Design review of a nanobody against calsequestrin-2

The target was human calsequestrin-2 (UniProt O14958): LNFPTYDGKDRVVSLSEKNFKQVLKKYDLLCLYYHEPVSSDKVTQKQFQLKEIVLELVAQVLEHKAIGFVMVDAKKEAKLAKKLGFDEEGSLYILKGDRTIEFDGEFAADVLVEFLLDLIEDPVEIISSKLEVQAFERIEDYIKLIGFFKSEDSEYYKAFEEAAEHFQPYIKFFATFDKGVAKKLSLKMNEVDFYEPFMDEPIAIPNKPYTEEELVEFVKEHQRPTLRRLRPEEMFETWEDDLNGIHIVAFAEKSDPDGYEFLEILKQVARDNTDNPDLSILWIDPDDFPLLVAYWEKTFKIDLFRPQIGVVNVTDADSVWMEIPDDDDLPTAEELEDWIEDVLSGKIN

The starting nanobody, numbered sequentially rather than by an antibody scheme, was: QVQLQESGGGLVQAGGSLRLSCTTSGFKFSRYAFSWFRQAPGEEREFVGAISWSGGSTDYADSVKGRFTISRDNAKNTFYLQMNSLKTEDTAVYYCAASKYRYFDYTPSEYDYWGQGTQVTVSS

Modelled complex:
Amino acid sequence: LNFPTYDGKDRVVSLSEKNFKQVLKKYDLLCLYYHEPVSSDKVTQKQFQLKEIVLELVAQVLEHKAIGFVMVDAKKEAKLAKKLGFDEEGSLYILKGDRTIEFDGEFAADVLVEFLLDLIEDPVEIISSKLEVQAFERIEDYIKLIGFFKSEDSEYYKAFEEAAEHFQPYIKFFATFDKGVAKKLSLKMNEVDFYEPFMDEPIAIPNKPYTEEELVEFVKEHQRPTLRRLRPEEMFETWEDDLNGIHIVAFAEKSDPDGYEFLEILKQVARDNTDNPDLSILWIDPDDFPLLVAYWEKTFKIDLFRPQIGVVNVTDADSVWMEIPDDDDLPTAEELEDWIEDVLSGKIN
Amino acid sequence: QVQLQESGGGLVQAGGSLRLSCTTSGFKFSRYAFSWFRQAPGEEREFVGAISWSGGSTDYADSVKGRFTISRDNAKNTFYLQMNSLKTEDTAVYYCAASKYRYFDYTPSEYDYWGQGTQVTVSS
């Protein structure tokens, strides 16, 4: 995305006890930065100013959408923060209707713009044609669900839509009311299929028909796929979801021929090992994180724009990386599986 | 239909303890902040304490700080008022309340949903 230069207009409103009810009522979607007190320390002041500029730029880009942008000072407005239930200073909160979403992603203008644009869309995408089925099938790097219902008025569709709202915009929910589409996808009335990323076959969610709570619980229990893409908009939440204090991390630049090939090998490993509950590979495309490349290269002591796979300790960021020499062929799926087994068994740490 | 129902009131001697419960139905409990208010005869309802939607923030009237504790149990759609070191001036009808918004406030007019109230009587 090419962003305009910030034009200097102040679009981000400082909330206080006096104005917050009016602001909250005015907007159906509100982006709220709950910031630390601004101290005389130059480092802290610079960090705040950078985040403030990011928010002002996002507000400028989205100025003709019905989205409010606000700040709450944790010290000056401590009573307001209590009333609103904010307990982590420095966090960004998104208020959509009666939902409060803590943003656990990269605080960057392009990430926030796309996240907010996704949130203003309907939580469920309706599929009614063969072309739309083909488009659905091409989505491979997201968790996605699809259900077949009688109509938008169905209580089972309404439960599905309510479940979709819990996970928007991270998980893709689709529905059809068309019998032809349902037949193409082998869906029965009121059935919901769950698609793990990069897998050919879905899981039919058991015990139809479902309540919202049953759908939400099922999705929560299946949010750690065998191969998953790290995304800027949820990177901190994903990183917190480790297995036994480690992440198996694979760098594969999708736009590079070697990275593309390595990703295809990773997909094969994932398909062959999807029944292993101890395995979840975190795929990182370095093109998604231009601001973090230098930090990660220094921290891990690797070249992020080459195929890499390693194990990272979540507490101290210690890491061990598989040897993939520059002048050799990429590892086979079997070689990756052997290395992964050594990691999971503790031979490599 | 949204409903709030208090329980746990009664007669207790000064210095004693009581635990009030407010059971709710008809809304998504975890999205709401909740408050306790009380009303002595001939007086206006007064704020006792509140708990945020997340459960991470509580606030209390000065008269009950250190003696009363609010908690919530999202699994049971219930929130509580633990009252310790009770004084005769704590005698009142206690009401639980919810706002339709994600914040709590100190004035009764900010609340849309109320229980019927439960009597707490503290004898000397």

Every structure and outcome here reflects a computational prediction, not a laboratory measurement.

Round 1 introduced F29L/S54N/G55S/A61E/A98K, after which the predicted affinity was higher, and the variant became the incumbent. Of the mutated positions, only 54 in CDR2 made steady contact, hydrogen bonding to the backbone of target G85 as either serine or asparagine. In CDR1, binder K28 and R31 gained salt bridges to target E162 and E165, respectively, and binder Y32 settled against target D98. The benefit may have come indirectly through loop positioning, but no single mutation could be credited.

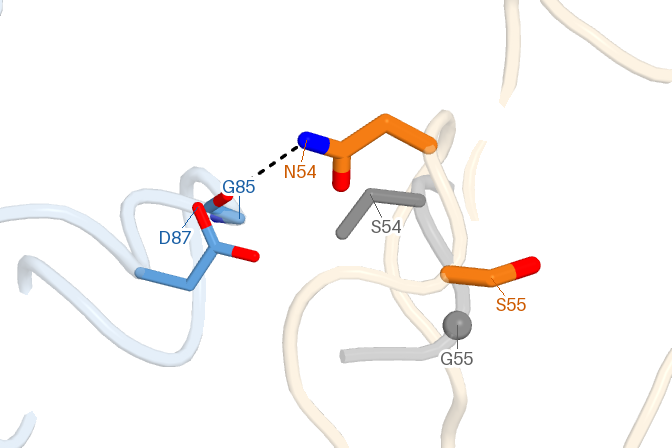
S54N and G55S near target G85 and D87, with old side chains in gray, new ones in orange and target residues in blue. These views use one predicted model apiece and draw its polar contacts as dashes; the text follows the consensus of the predictions, so the two can differ.

Round 2 tried G56D in CDR2, a neutral change for predicted binding, and the incumbent stayed. The glycine had only grazed target G85 and D87, whereas the aspartate lay against D87, close to its negative charge. Binder Y106 also reached target K79, while binder K28 lost its bridge to E162. Added packing and less favorable electrostatics may have cancelled out.

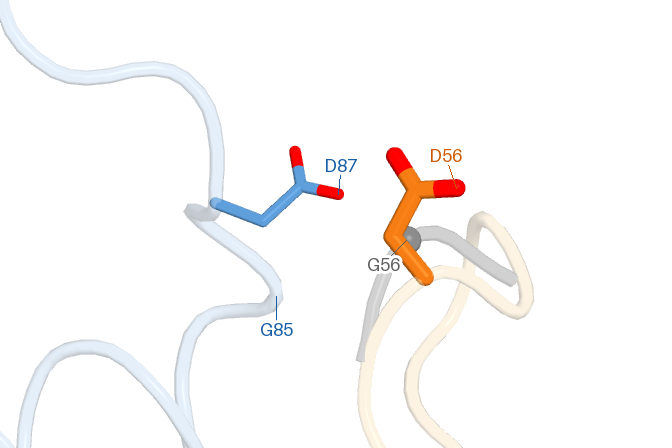
G56D beside target G85 and D87.

Round 3 made N54T alone, and predicted binding moved sharply downward, so it was dropped. Threonine kept the hydrogen bond to the target G85 backbone. However, binder R31 lost its salt bridge to target D98 and its contact with R99, while binder W53 came to rest against those residues. The branched side chain may have fitted this turn poorly and shifted its neighbors, a cost that the preserved hydrogen bond would not reveal.

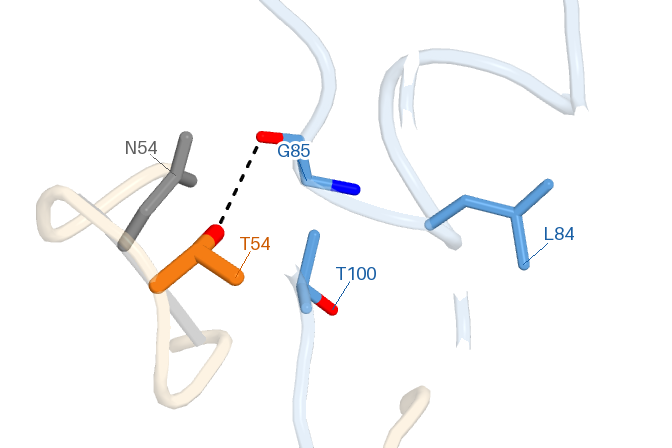
N54T with target L84, G85 and T100.

With N54S/G56S in round 4, the binder was predicted to hold the target slightly more avidly, and it became the incumbent. The restored S54 still bonded to the target G85 backbone, and S56 added its own hydrogen bond there while touching D87. Binder T58 gained a backbone hydrogen bond to target K82, and binder Y106 met K79. A small, uncharged donor plausibly suited this spot beside an acidic residue, although the two mutations were not separated.

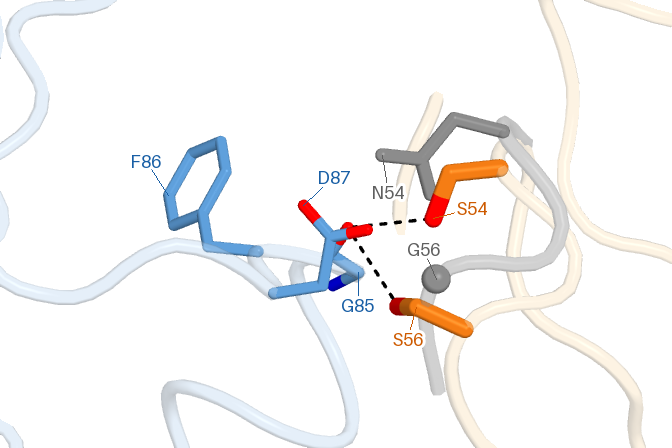
N54S and G56S with target G85, F86 and D87.

In round 5, the S56L/Y103F variant seemed, as modelled, to bind far less strongly than the incumbent and was discarded. Leucine still touched target D87 but could not make the serine's hydrogen bond to G85. In CDR3, F103 retained the tyrosine's contacts with target F20, K21, L24 and L84 but not K83, and the backbone hydrogen bond between binder F104 and target K83 disappeared. Each mutation removed a hydroxyl group, and either or both could have caused the decline.

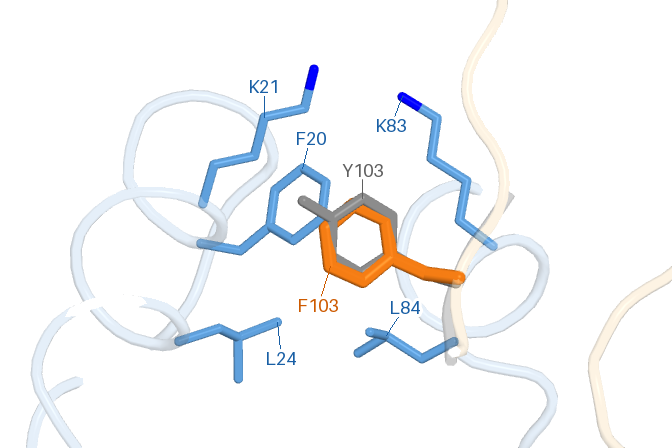
Y103F among target F20, K21, L24, K83 and L84.

In the S35G/S57T variant of round 6, predicted recognition of the target was about equal to that of the incumbent, which was retained. Binder position 35 had no stable contact before or after. In CDR2, T57 preserved the serine's packing and hydrogen bond at target K82 and also reached G85, but binder T58 lost its bond to K82. This looked like an even trade.

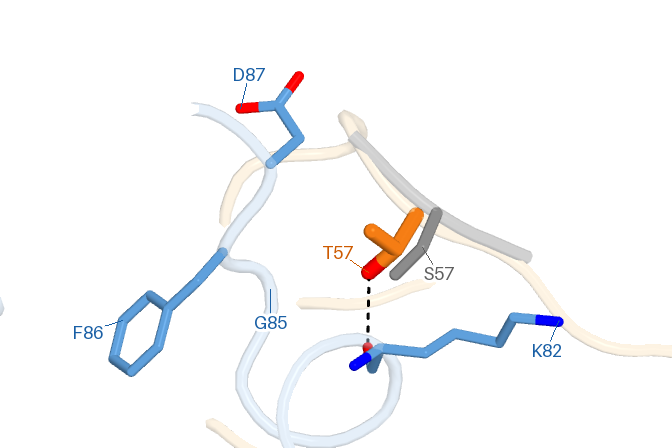
S57T with target K82, G85, F86 and D87.

After S30D/S56D in round 7, the computed affinity was essentially the same, and neither mutation was kept. Position 30 in CDR1 made no lasting contact as either residue. D56 gave up the hydrogen bond to target G85 and placed its charge beside D87. Binder S54 also lost its bond to G85, and binder R31 its bridge to E165. New packing, including binder W53 against target Y93, may have compensated.

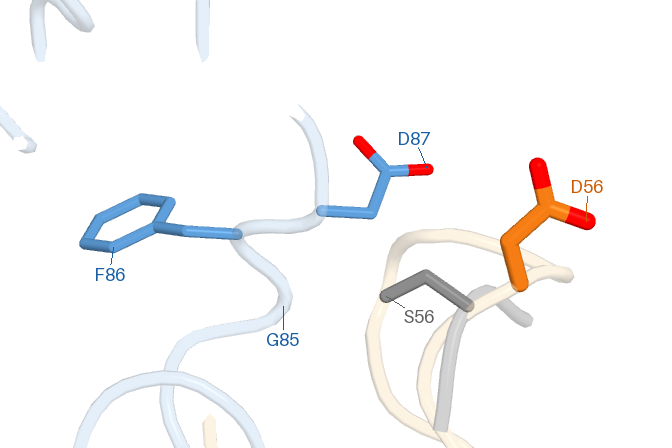
S56D near target G85, F86 and D87.

Round 8 combined S56D/S57T, which amounted to a neutral change in the prediction and left the incumbent in place. Again D56 lost the bond to target G85, T57 added packing there, and binder T58 let go of target K82. Binder Y101 and R102 picked up contacts with target K25 and D98, respectively. Aspartate at 56 thus appeared tolerated despite the neighboring like charge, with no sign of benefit.

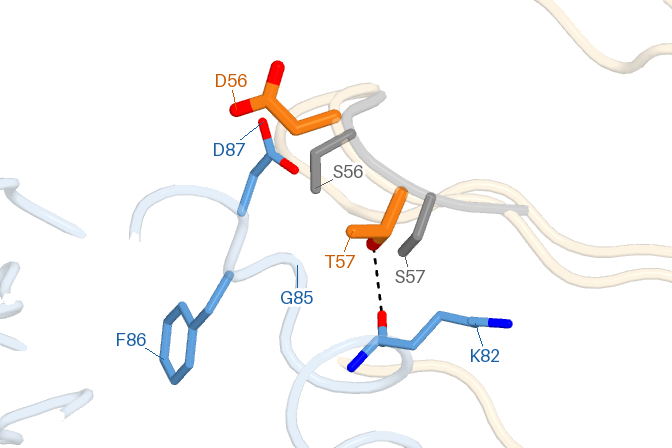
S56D and S57T with target K82, G85, F86 and D87.

Round 9 brought S30D/S57T/E61A, and the direction of predicted binding was upward, making this the incumbent. T57 kept its hold on target K82 and added G85, while neither D30 nor the restored framework residue A61 steadily touched the target. Binder R31 lost its bridge to target E165, and binder T58 its bond to K82. The contacts did not explain the gain. Since S30D and S57T had each appeared in neutral variants, E61A or the combination may have mattered.

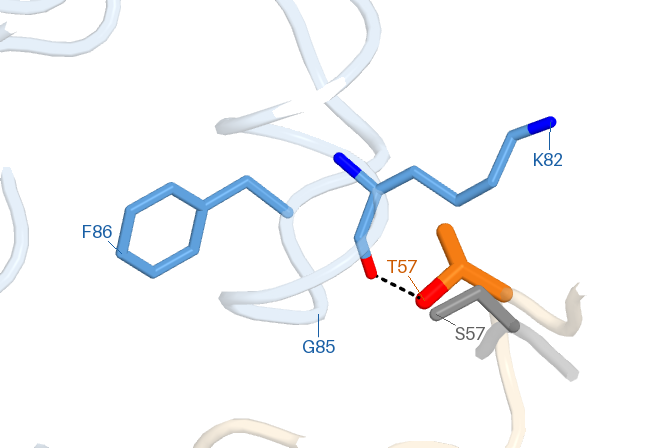
S57T beside target K82, G85 and F86.

With K28R/L29F/S55G in round 10, the binder was expected to engage the target much as before, and the incumbent stood. Arginine preserved the lysine's salt bridge to target E212, consistent with either positive side chain serving there. Binder positions 29 and 55 returned to their starting residues and remained without steady contacts.

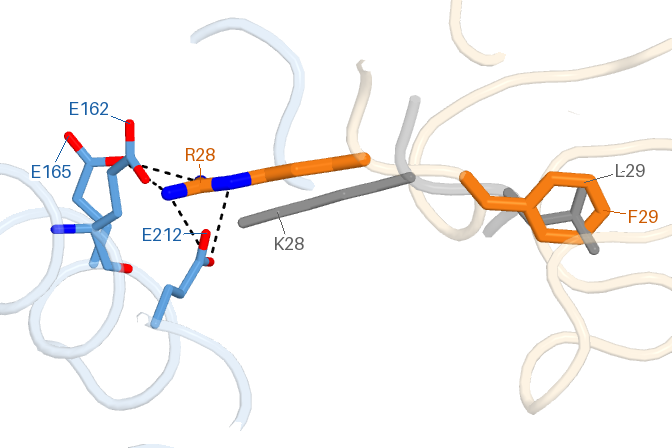
K28R and L29F with target E162, E165 and E212.

In round 11, the S55G/K98V/K100R variant appeared in the prediction to bind less strongly than the incumbent and was set aside. None of these binder positions had a persistent target contact before or after. Yet binder R102 lost its hydrogen bond to the target R99 backbone, even as binder W53 and Y101 gained packing against F86 and K25. Because S55G had been part of a neutral variant, the mutations at 98 and 100 were the likelier cause, perhaps by reshaping CDR3.

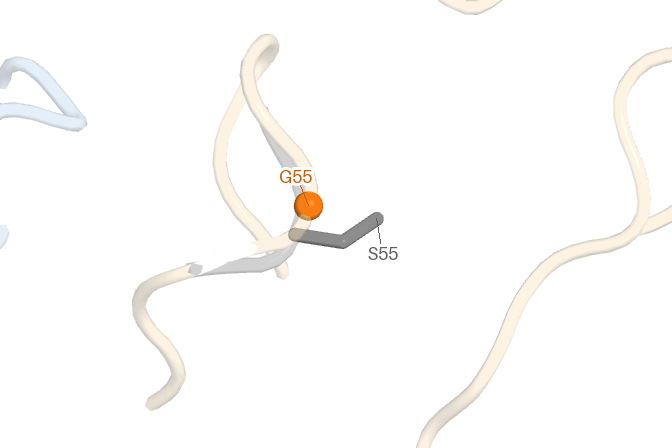
S55G, with no target residue near enough to be drawn.

In the T57Y/F104D variant of round 12, modelled recognition was poorer than in the incumbent, and the pair was not adopted. Binder F104 had lain against target K82 and K83, with a backbone hydrogen bond to K83, whereas D104 only brushed K21 and K83. Y57 spread across target K79, K82 and K83 but lost the threonine's bond to the K82 backbone. Aspartate might seem a natural partner for lysines, but their long hydrocarbon stems probably suited an aromatic ring better.

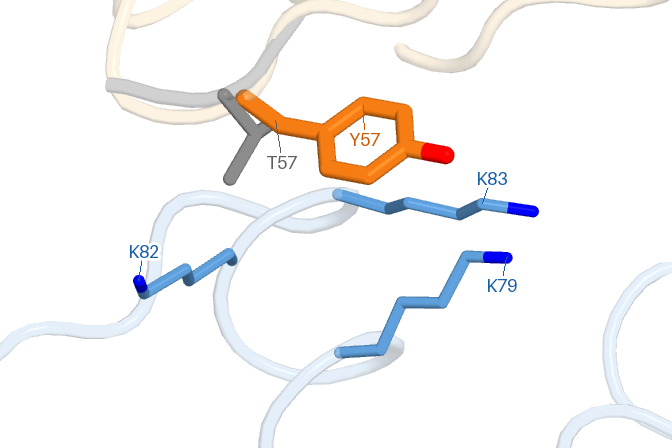
T57Y with target K79, K82 and K83, the old binder overlaid on the new pose.

After F104D alone in round 13, the predicted affinity was far lower, and the incumbent remained. The variant could not be placed reliably on the target, so its contacts could not be read. This isolated the cost of replacing the phenylalanine that had covered target K82 and K83. It also suggested that Y57 had partly cushioned that loss in round 12, perhaps by laying another ring on the same lysines.

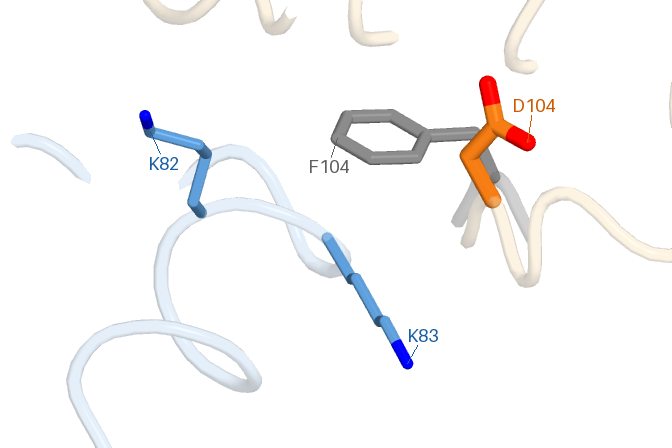
F104D with target K82 and K83.

Round 14 tested K28R/S55G/K98T, a slight setback for predicted binding that was not carried forward. R28 kept the bridge to target E212 and added a hydrogen bond and packing with H166, while positions 55 and 98 still had no steady contact. In CDR3, binder D105 lost its salt bridge to target K83, and binder Y106 lost contact with K79. As K28R and S55G had been tolerated alongside L29F, an indirect effect of replacing K98 was a plausible explanation.

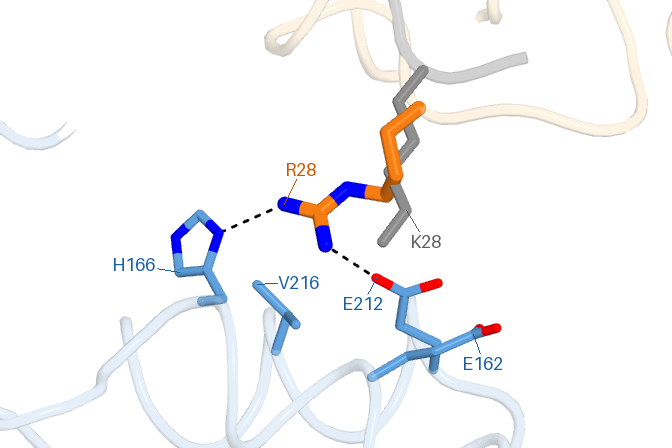
K28R with target E162, H166, E212 and V216.

The best design overall came from round 9. It differed from the start by F29L/S30D/G55S/G56S/S57T/A98K and was predicted to bind far better, with a confidently modelled interface.

Its sequence was: QVQLQESGGGLVQAGGSLRLSCTTSGFKLDRYAFSWFRQAPGEEREFVGAISWSSSTTDYADSVKGRFTISRDNAKNTFYLQMNSLKTEDTAVYYCAKSKYRYFDYTPSEYDYWGQGTQVTVSS

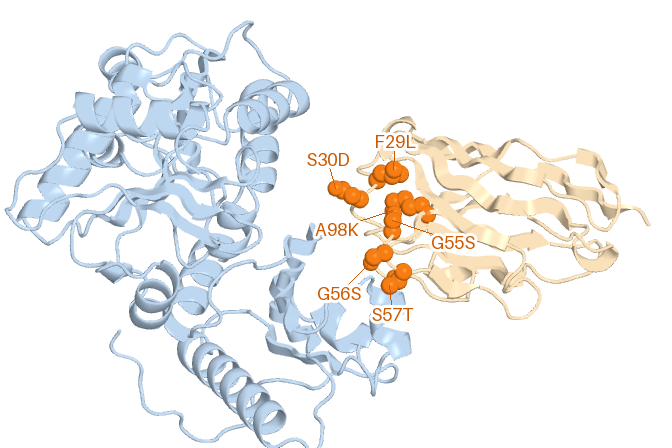
The whole final complex, with the target in pale blue, the binder in pale orange and side chains that differ from the start as orange spheres.

The predictions favored an aromatic center in CDR3, with Y103 against target F20, K21, L24, K83 and L84, and F104 across target K82 and K83. Around it, binder D105 paired with target K21 and K83, binder E110 paired with K21, and binder R102 hydrogen bonded to target G97, R99 and T100. Binder R31 and Y32 engaged target D98, and binder W53 bonded to the L84 backbone. These surrounding residues were never mutated, so their importance was inferred from contacts alone.

In CDR2, the predictions favored small polar side chains that could bond to the target backbone: serine at 54 and 56 for G85, and threonine or serine at 57 for K82. Either lysine or arginine at binder position 28 paired with target E212, and binder K98 seemed worth keeping despite having no steady contact. The clearest mutations to avoid were N54T and F104D, followed by S56L/Y103F as a pair. Overall, the modelled target preferred aromatic packing on its lysine-rich patch, small hydrogen-bonding groups along its G85 loop, and complementary charges around the edges.